An arginine on an exposed strand sits at the heart of this site on the ribonuclease P protein component from Hyphomicrobiales, with helices on either side. The binder is a nanobody.

Target sequence: MAMVSEPQDFARKLRRQATKPEDILWELVRNRRINGLKFRRQAPLLAYTVDFLCFERKLAIEIDGNQHLADRDYDAARSVEIESHGFVLIRFRNEEVLNDRDAVVAKIRAAAEAI

Starting nanobody: QVQLQESGGGLVQAGGSLRLSCAASGGTSDIGSVAWFRQAPGKAREFAAGIGVRIGLTDYEDSVKGRFTISRDNAKNTMYLQMNSLKPEDTAVYYCAAFRGGVIIPGGYEGEYDYWGKGTQVTVSS

This is the structural model for those sequences.
């Protein structure tokens, strides 16, 4: 009698793929590694959660693809609300975080210095 | 509704320079990033350069780094692309695009930009 393999856990695979860029970016910013700034991961901000937040500089960072928002109007309204409270919101794509970590660090540093 | 108007295109010899402008009008308060895309004959439209509206954070495609400089005049709601050391390969229609929300890094996929200009032709002769 042939045994039937269990189906692949497709949802678990998607979650692993979605968090890998976040883990990479966390390693780049944690422990005050960029300009001595304190970043918090999965930080509350207003009614939302952002992937990373430096409260000292009012700099929020998100990775597109961790929490996909299908409604562009909602995403724009959320961004406007965050920015109306004095925060700068920058967004990285998964590909940039995966493939060019030096560029990610340079852009975070540049953003923090421009604020 | 937001309108984007490009200007400054034209014909230039290789090694020359051009400055493109993109003026934005009509309800621009939600715009967080603006970018230039370009489409060479027979090719897909590709990102060239982008800049954040609230901060001057910039991004460039590798093929234009060091030759192109993007900037913005906040008072005029106008973005500029200074193009130096032009090559025949830079021949394309250049489009201005705008994204509602924060700064996109990298400037990203054309499908994410909310508003587009009609384009301006840049032709670099050998």
């Amino acid at each position: 009698m042939a045994m039937v393999s269990e189906p692949q856990d497709f949802a678990r695979k998607l979650r692993r793929q979605a968090t890998k860029p976040e883990d990479i970016l966390w390693e780049l910013v944690r422990n005050r590694r960029i300009n001595g700034l304190k970043f918090r991961r999965q930080a509350p901000l207003l009614a939302y959660t952002v992937d990373f937040l430096c409260f000292e500089r009012k700099l929020a960072i998100e990775i597109d693809g961790n929490q996909h928002l299908a409604d562009r109007d909602y995403d724009a309204a959320r961004s406007v609300e965050i920015e109306s409270h004095g925060f700068v919101l920058i967004r990285f794509r998964n590909e940039e975080v995966l493939n060019d970590r030096d560029a990610v660090v340079a852009k975070i540093r540049a953003a923090a210095e421009a604020i | 509704q937001v309108q984007l108007q490009e200007s400054g295109g034209g014909l230039v010899q290789a090694g020359g320079s051009l400055r493109l402008s993109c003026a934005a009008s009509g309800g621009t308060s939600d715009i967080g990033s603006v970018a230039w895309f370009r489409q060479a004959p027979g090719k897909a439209r590709e990102f060239a350069a982008g800049i954040g509206v609230r901060i001057g954070l910039t991004d460039y495609e590798d093929s234009v780094k060091g030759r192109f400089t993007i900037s913005r005049d906040n008072a005029k709601n106008t973005m500029y692309l200074q193009m130096n050391s032009l090559k025949p390969e830079d021949t394309a229609v250049y489009y201005c695009a705008a994204f509602r929300g924060g700064v996109i890094i990298p400037g990203g996929y054309e499908g994410e930009y909310d508003y587009w200009g009609k384009g301006t032709q840049v032709t670099v002769s050998s």

All structures and outcomes here are computed, and none has been checked by experiment. Numbering runs sequentially along each chain, without an antibody scheme.

At the start, the binder's CDR3 pairs its backbone with the target strand around that arginine, Arg91, while CDR2 lies against the target helix bearing Lys107. Each mutant is built on, and compared with, the baseline: the best design so far.

What happens when D59P, G107R and Y109S are combined? Binder Asp59 forms a salt bridge with target Lys107, while binder Gly107 grazes target Arg93 and binder Tyr109 rests against it. The mutant underperforms badly in silico. No reliable pose emerges, but losing a salt bridge and adding positive charge near an arginine could both contribute.

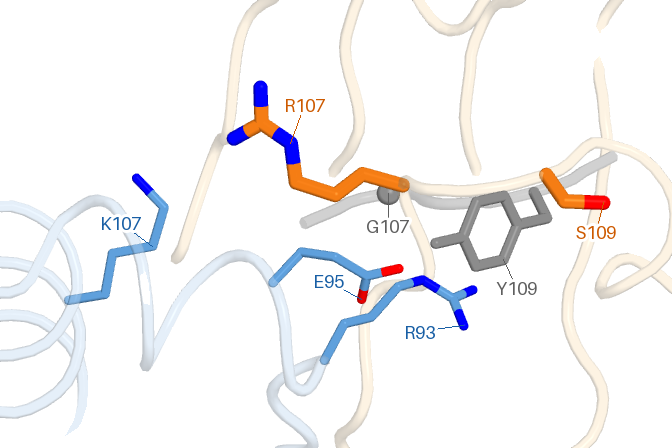
Y109S and G107R are laid onto the earlier pose near target Arg93, Glu95 and Lys107, with old side chains gray, new ones orange and target residues blue. Each close-up shows one of several predicted models, with close polar atoms joined by dashes; a bond that most other predictions lack is treated as absent in the text.

How do R100S and Y109V fare? Binder Arg100 pairs with target Asp73 and also contacts Arg72 and Ala76; binder Tyr109 leans on target Arg93. Predicted affinity decreases sharply, and the binder cannot be placed with confidence. The shorter side chains probably fall short of these partners, though their effects cannot be separated.

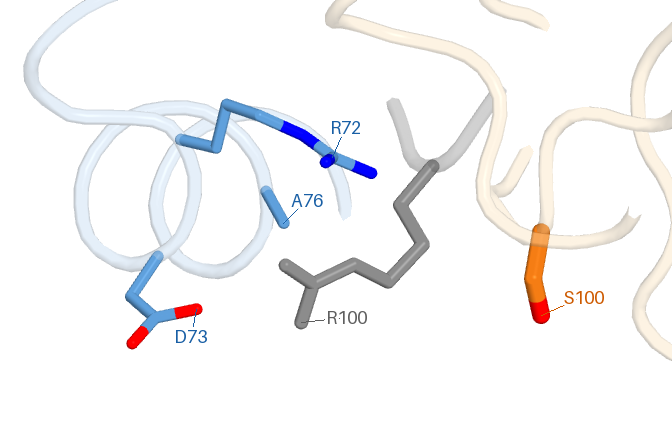
R100S is shown with target Arg72, Asp73 and Ala76.

What does V103I do? Binder Val103 touches target Ile90 and hydrogen-bonds, backbone to backbone, with Leu89 and Arg91. The replacement is predicted to be beneficial, and it joins the baseline. The backbone bonds persist, binder Ile105 takes over the contact with target Ile90, and binder Ile55 reaches target Ala114 and Ile115. Isoleucine suits a strand as valine does, and its extra carbon may nudge nearby residues into closer packing.

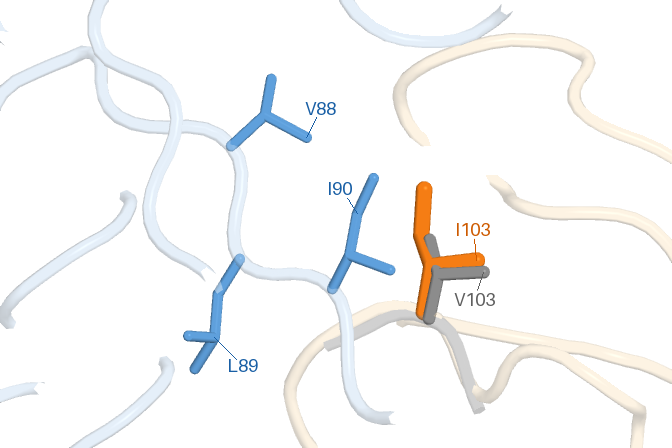
V103I appears beside target Val88, Leu89 and Ile90.

How does I105V compare? Binder Ile105 nestles against target Ile90, Phe92 and Lys107 and pairs with the backbone of Arg91. The change is predicted to be neutral, so the baseline stands. Valine keeps those contacts and adds a backbone hydrogen bond to target Arg93, suggesting that either branched, nonpolar residue fits.

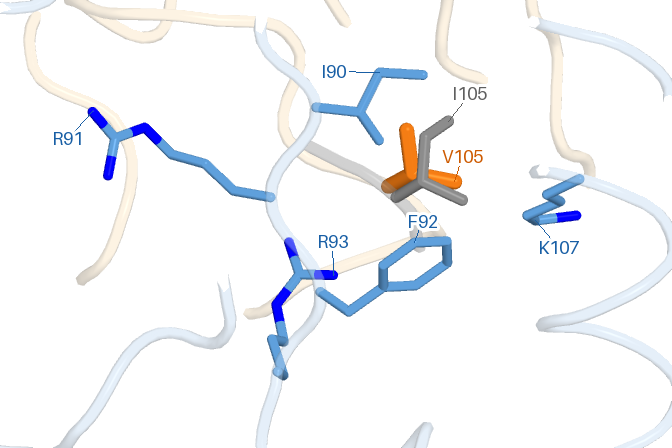
I105V is drawn with target Ile90, Arg91, Phe92, Arg93 and Lys107.

What follows from G102L? Binder Gly102 only brushes target Ser79, Glu83, Leu89 and Arg91. The modelled interaction gets much weaker. Leucine does settle against target Ser79, Ile82, Glu83 and Leu89, but binder Ile55 loses target Val88 and Ile115, and binder Thr58 loses its hydrogen bond to target Lys107. Bulk here seems to lever CDR2 out of position.

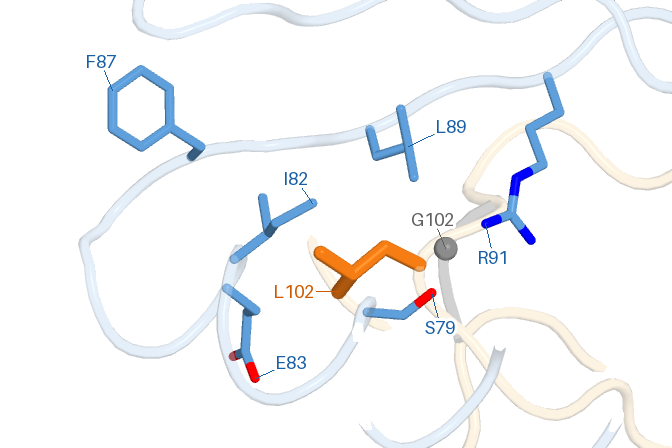
G102L is shown among target Ser79, Ile82, Glu83, Phe87, Leu89 and Arg91.

What if I105V comes with D114E? Binder Ile105 lies against target Ile90, Phe92 and Lys107, and binder Asp114 makes a salt bridge with target Arg72. Together they are predicted to be very damaging. The valine retains only target Lys107, the glutamate touches Arg72 without a salt bridge, and binder Ile55 loses some packing. Since I105V alone is tolerated, the longer acid appears to unsettle the pose in this background.

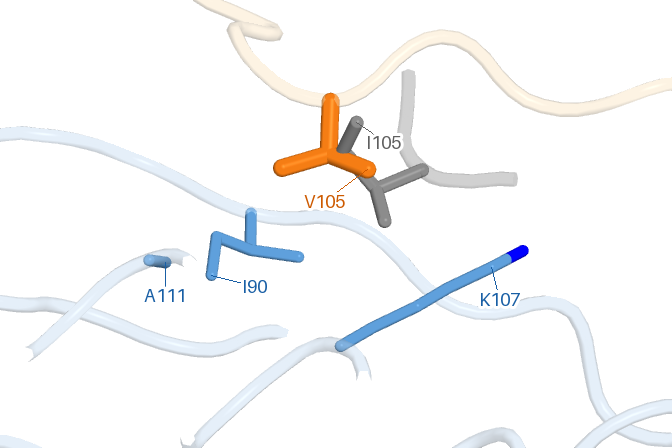
I105V is shown near target Ile90, Lys107 and Ala111, with the old binder laid onto the new pose.

How does the interface respond to F99Y, G102T and I105D? Binder Phe99 rests on target Arg72 and Arg91, binder Gly102 skims the surface around target Leu89, and binder Ile105 covers target Ile90 and Phe92. Predicted affinity decreases steeply, leaving no trustworthy pose. Burying a charge at position 105 is a plausible cause, as is crowding at 102.

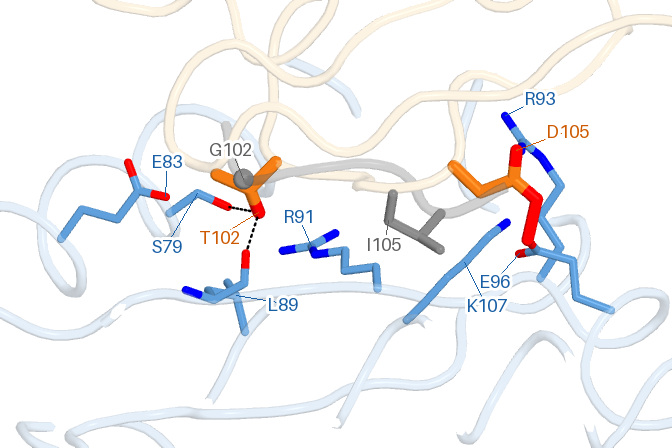
I105D and G102T appear with target Ser79, Glu83, Leu89, Arg91, Arg93, Glu96 and Lys107.

What is the effect of F99K? The ring of binder Phe99 lies against target Arg72 and Arg91. This replacement is predicted to be strongly deleterious. Lysine finds no lasting contact, and binder Arg100 loses its backbone hydrogen bond to target Arg72. An aromatic face can stack on arginine, whereas a positive side chain is probably repelled.

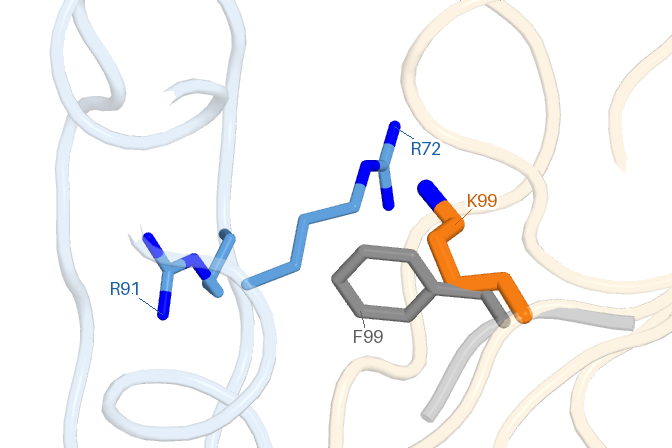
F99K is drawn beside target Arg72 and Arg91.

And L57Q with F99W? Binder Leu57 touches target Ala110, while binder Phe99 meets the same arginines. In silico, the mutant underperforms by a wide margin. With no dependable pose, the cause stays open: glutamine may be too polar for the helix surface, or tryptophan too large for its space.

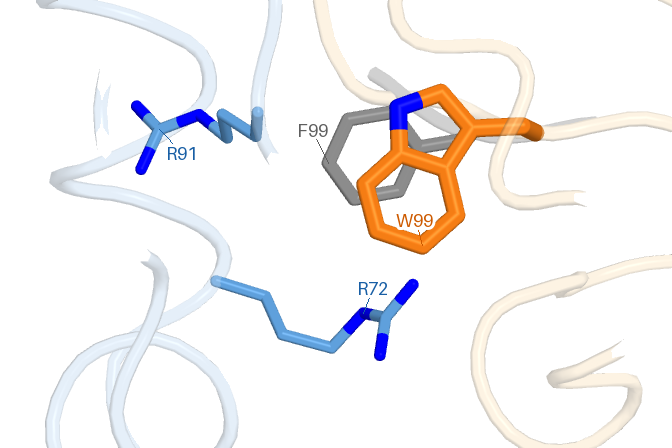
F99W is shown with target Arg72 and Arg91.

Where do I103N, I105D and D114E lead? Binder Ile103 and Ile105 pair with the target strand, and binder Asp114 with target Arg72. The modelled interaction gets far weaker, and no convincing complex forms. Asparagine and aspartate favor strands less than isoleucine does and are costly to bury, which may undo the pairing; the glutamate may also contribute.

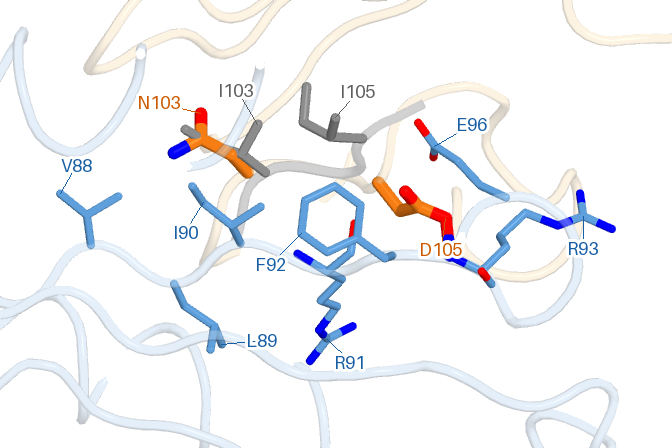
I105D and I103N appear with target Val88, Leu89, Ile90, Arg91, Phe92, Arg93 and Glu96.

What comes of G56A, I105V and D114E? Binder Gly56 has no stable target contact, binder Ile105 meets target Ile90, Phe92 and Lys107, and binder Asp114 pairs with target Arg72. This mutant outperforms the baseline in silico, and all three replacements carry forward. The valine keeps target Phe92, Lys107 and the backbone bond to Arg91; the glutamate hardly reaches Arg72; the alanine has no steady partner. Only G56A separates this from the earlier damaging pair, so it matters in this combination. The contacts do not explain why, though alanine may stiffen CDR2.

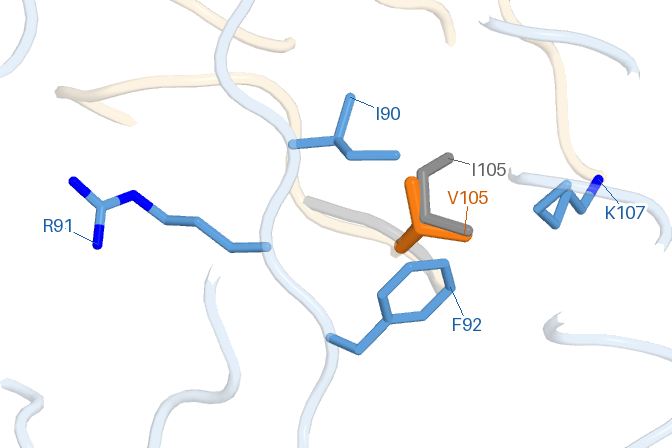
I105V is shown beside target Ile90, Arg91, Phe92 and Lys107.

How do I55Y and I104W behave? Binder Ile55 sits among target Val88, Ala111, Ala114 and Ile115, while binder Ile104 just grazes target Arg91. The pair is predicted to be highly damaging and yields no credible pose. Large rings may overfill the nonpolar patch or distort the paired strand.

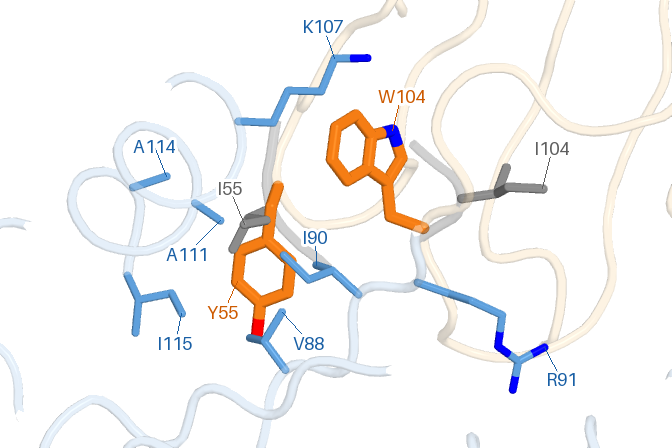
I55Y and I104W are drawn with target Val88, Ile90, Arg91, Lys107, Ala111, Ala114 and Ile115.

What about D30T with G111N? Binder Asp30, in CDR1, lightly touches target Ala76 and Val80, and binder Gly111 makes a backbone hydrogen bond to target Arg72. Predicted affinity is essentially unchanged, and neither replacement is kept. Threonine rests on target Val80 and binder Tyr109 gains target Glu95, but asparagine loses the Arg72 bond, so gains and losses may cancel.

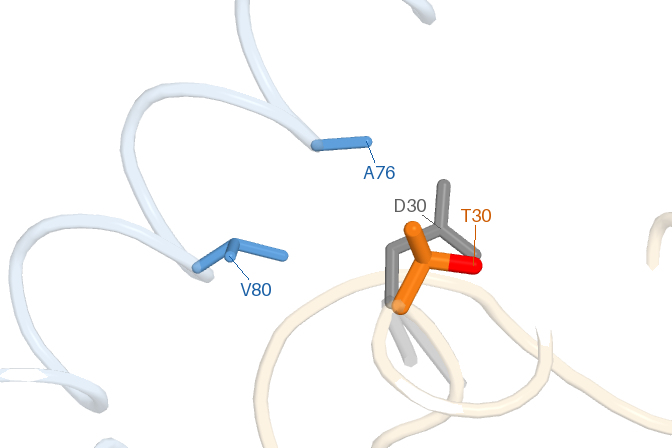
D30T appears next to target Ala76 and Val80.

How does L57F play out? Binder Leu57 lies on target Ala110 and Ala111. The modelled interaction gets markedly weaker. The ring keeps both and adds target Lys107, yet binder Ile55 loses target Ala111 and binder Thr58 loses its bond to target Lys107. The larger residue probably displaces its neighbors.

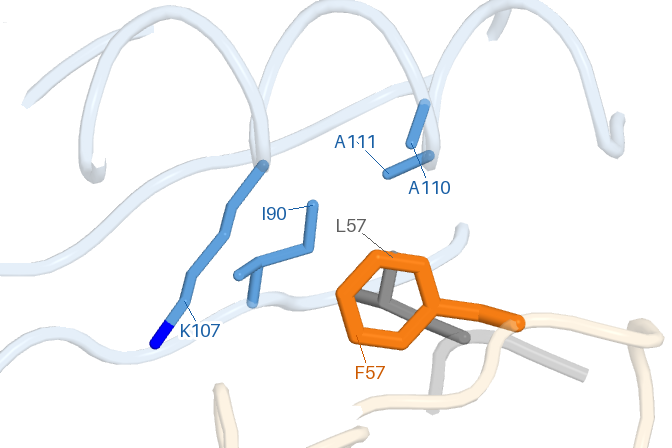
L57F is shown with target Ile90, Lys107, Ala110 and Ala111.

What do I104V and E112W bring? Binder Ile104 brushes target Arg91; binder Glu112 forms a salt bridge with target Arg93 and a backbone hydrogen bond to Arg72. Predicted affinity increases, and the mutant becomes the baseline. The valine remains marginal, while tryptophan keeps the backbone bond and spreads over target Asp64, Leu69, Arg91, Phe92 and Arg93. That broad packing plausibly outweighs the lost salt bridge, although neither replacement is tested alone.

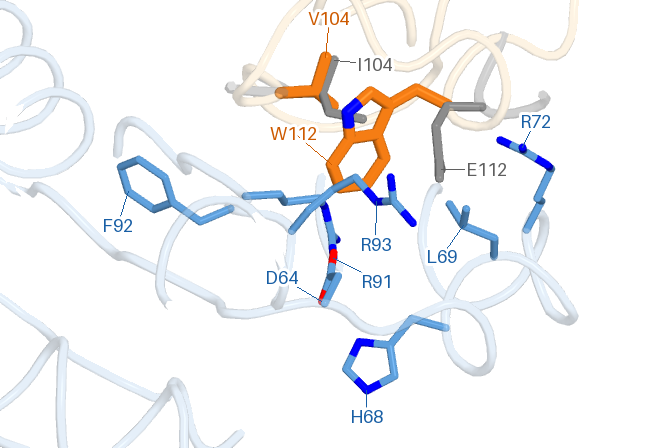
E112W and I104V appear with target Asp64, His68, Leu69, Arg72, Arg91, Phe92 and Arg93.

The best design overall carries G56A, V103I, I104V, I105V, E112W and D114E. It far outperforms the start in silico, with a confidently predicted interface.

Final nanobody: QVQLQESGGGLVQAGGSLRLSCAASGGTSDIGSVAWFRQAPGKAREFAAGIGVRIALTDYEDSVKGRFTISRDNAKNTMYLQMNSLKPEDTAVYYCAAFRGGIVVPGGYEGWYEYWGKGTQVTVSS

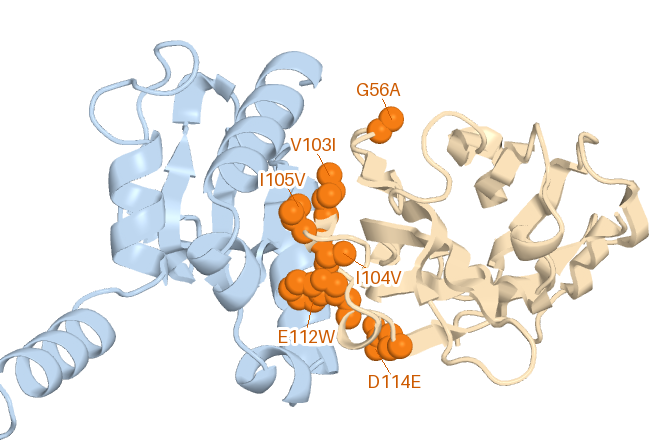
The whole final complex shows the target in pale blue and the binder in pale orange, with side chains that differ from the start as orange spheres.

For this target, the predictions favor a CDR3 that pairs with the strand from Leu89 to Arg93, using branched, nonpolar residues at binder positions 103 and 105. They favor aromatics against the target's arginines, namely binder Phe99 and probably Tyr109 and Trp112. In CDR2, aliphatic Ile55 and Leu57 suit the target's terminal helix, and binder Ala56 helps when Val105 and Glu114 are present. Salt bridges from binder Asp59 to target Lys107 and from binder Arg100 to target Asp73 persist, though neither is tested alone. The predictions disfavor extra bulk at binder positions 57 and 102 and positive charge at 99. Less certainly, since the evidence comes from combined replacements, they also disfavor polar residues at 103 and 105 and large rings at 55 and 104.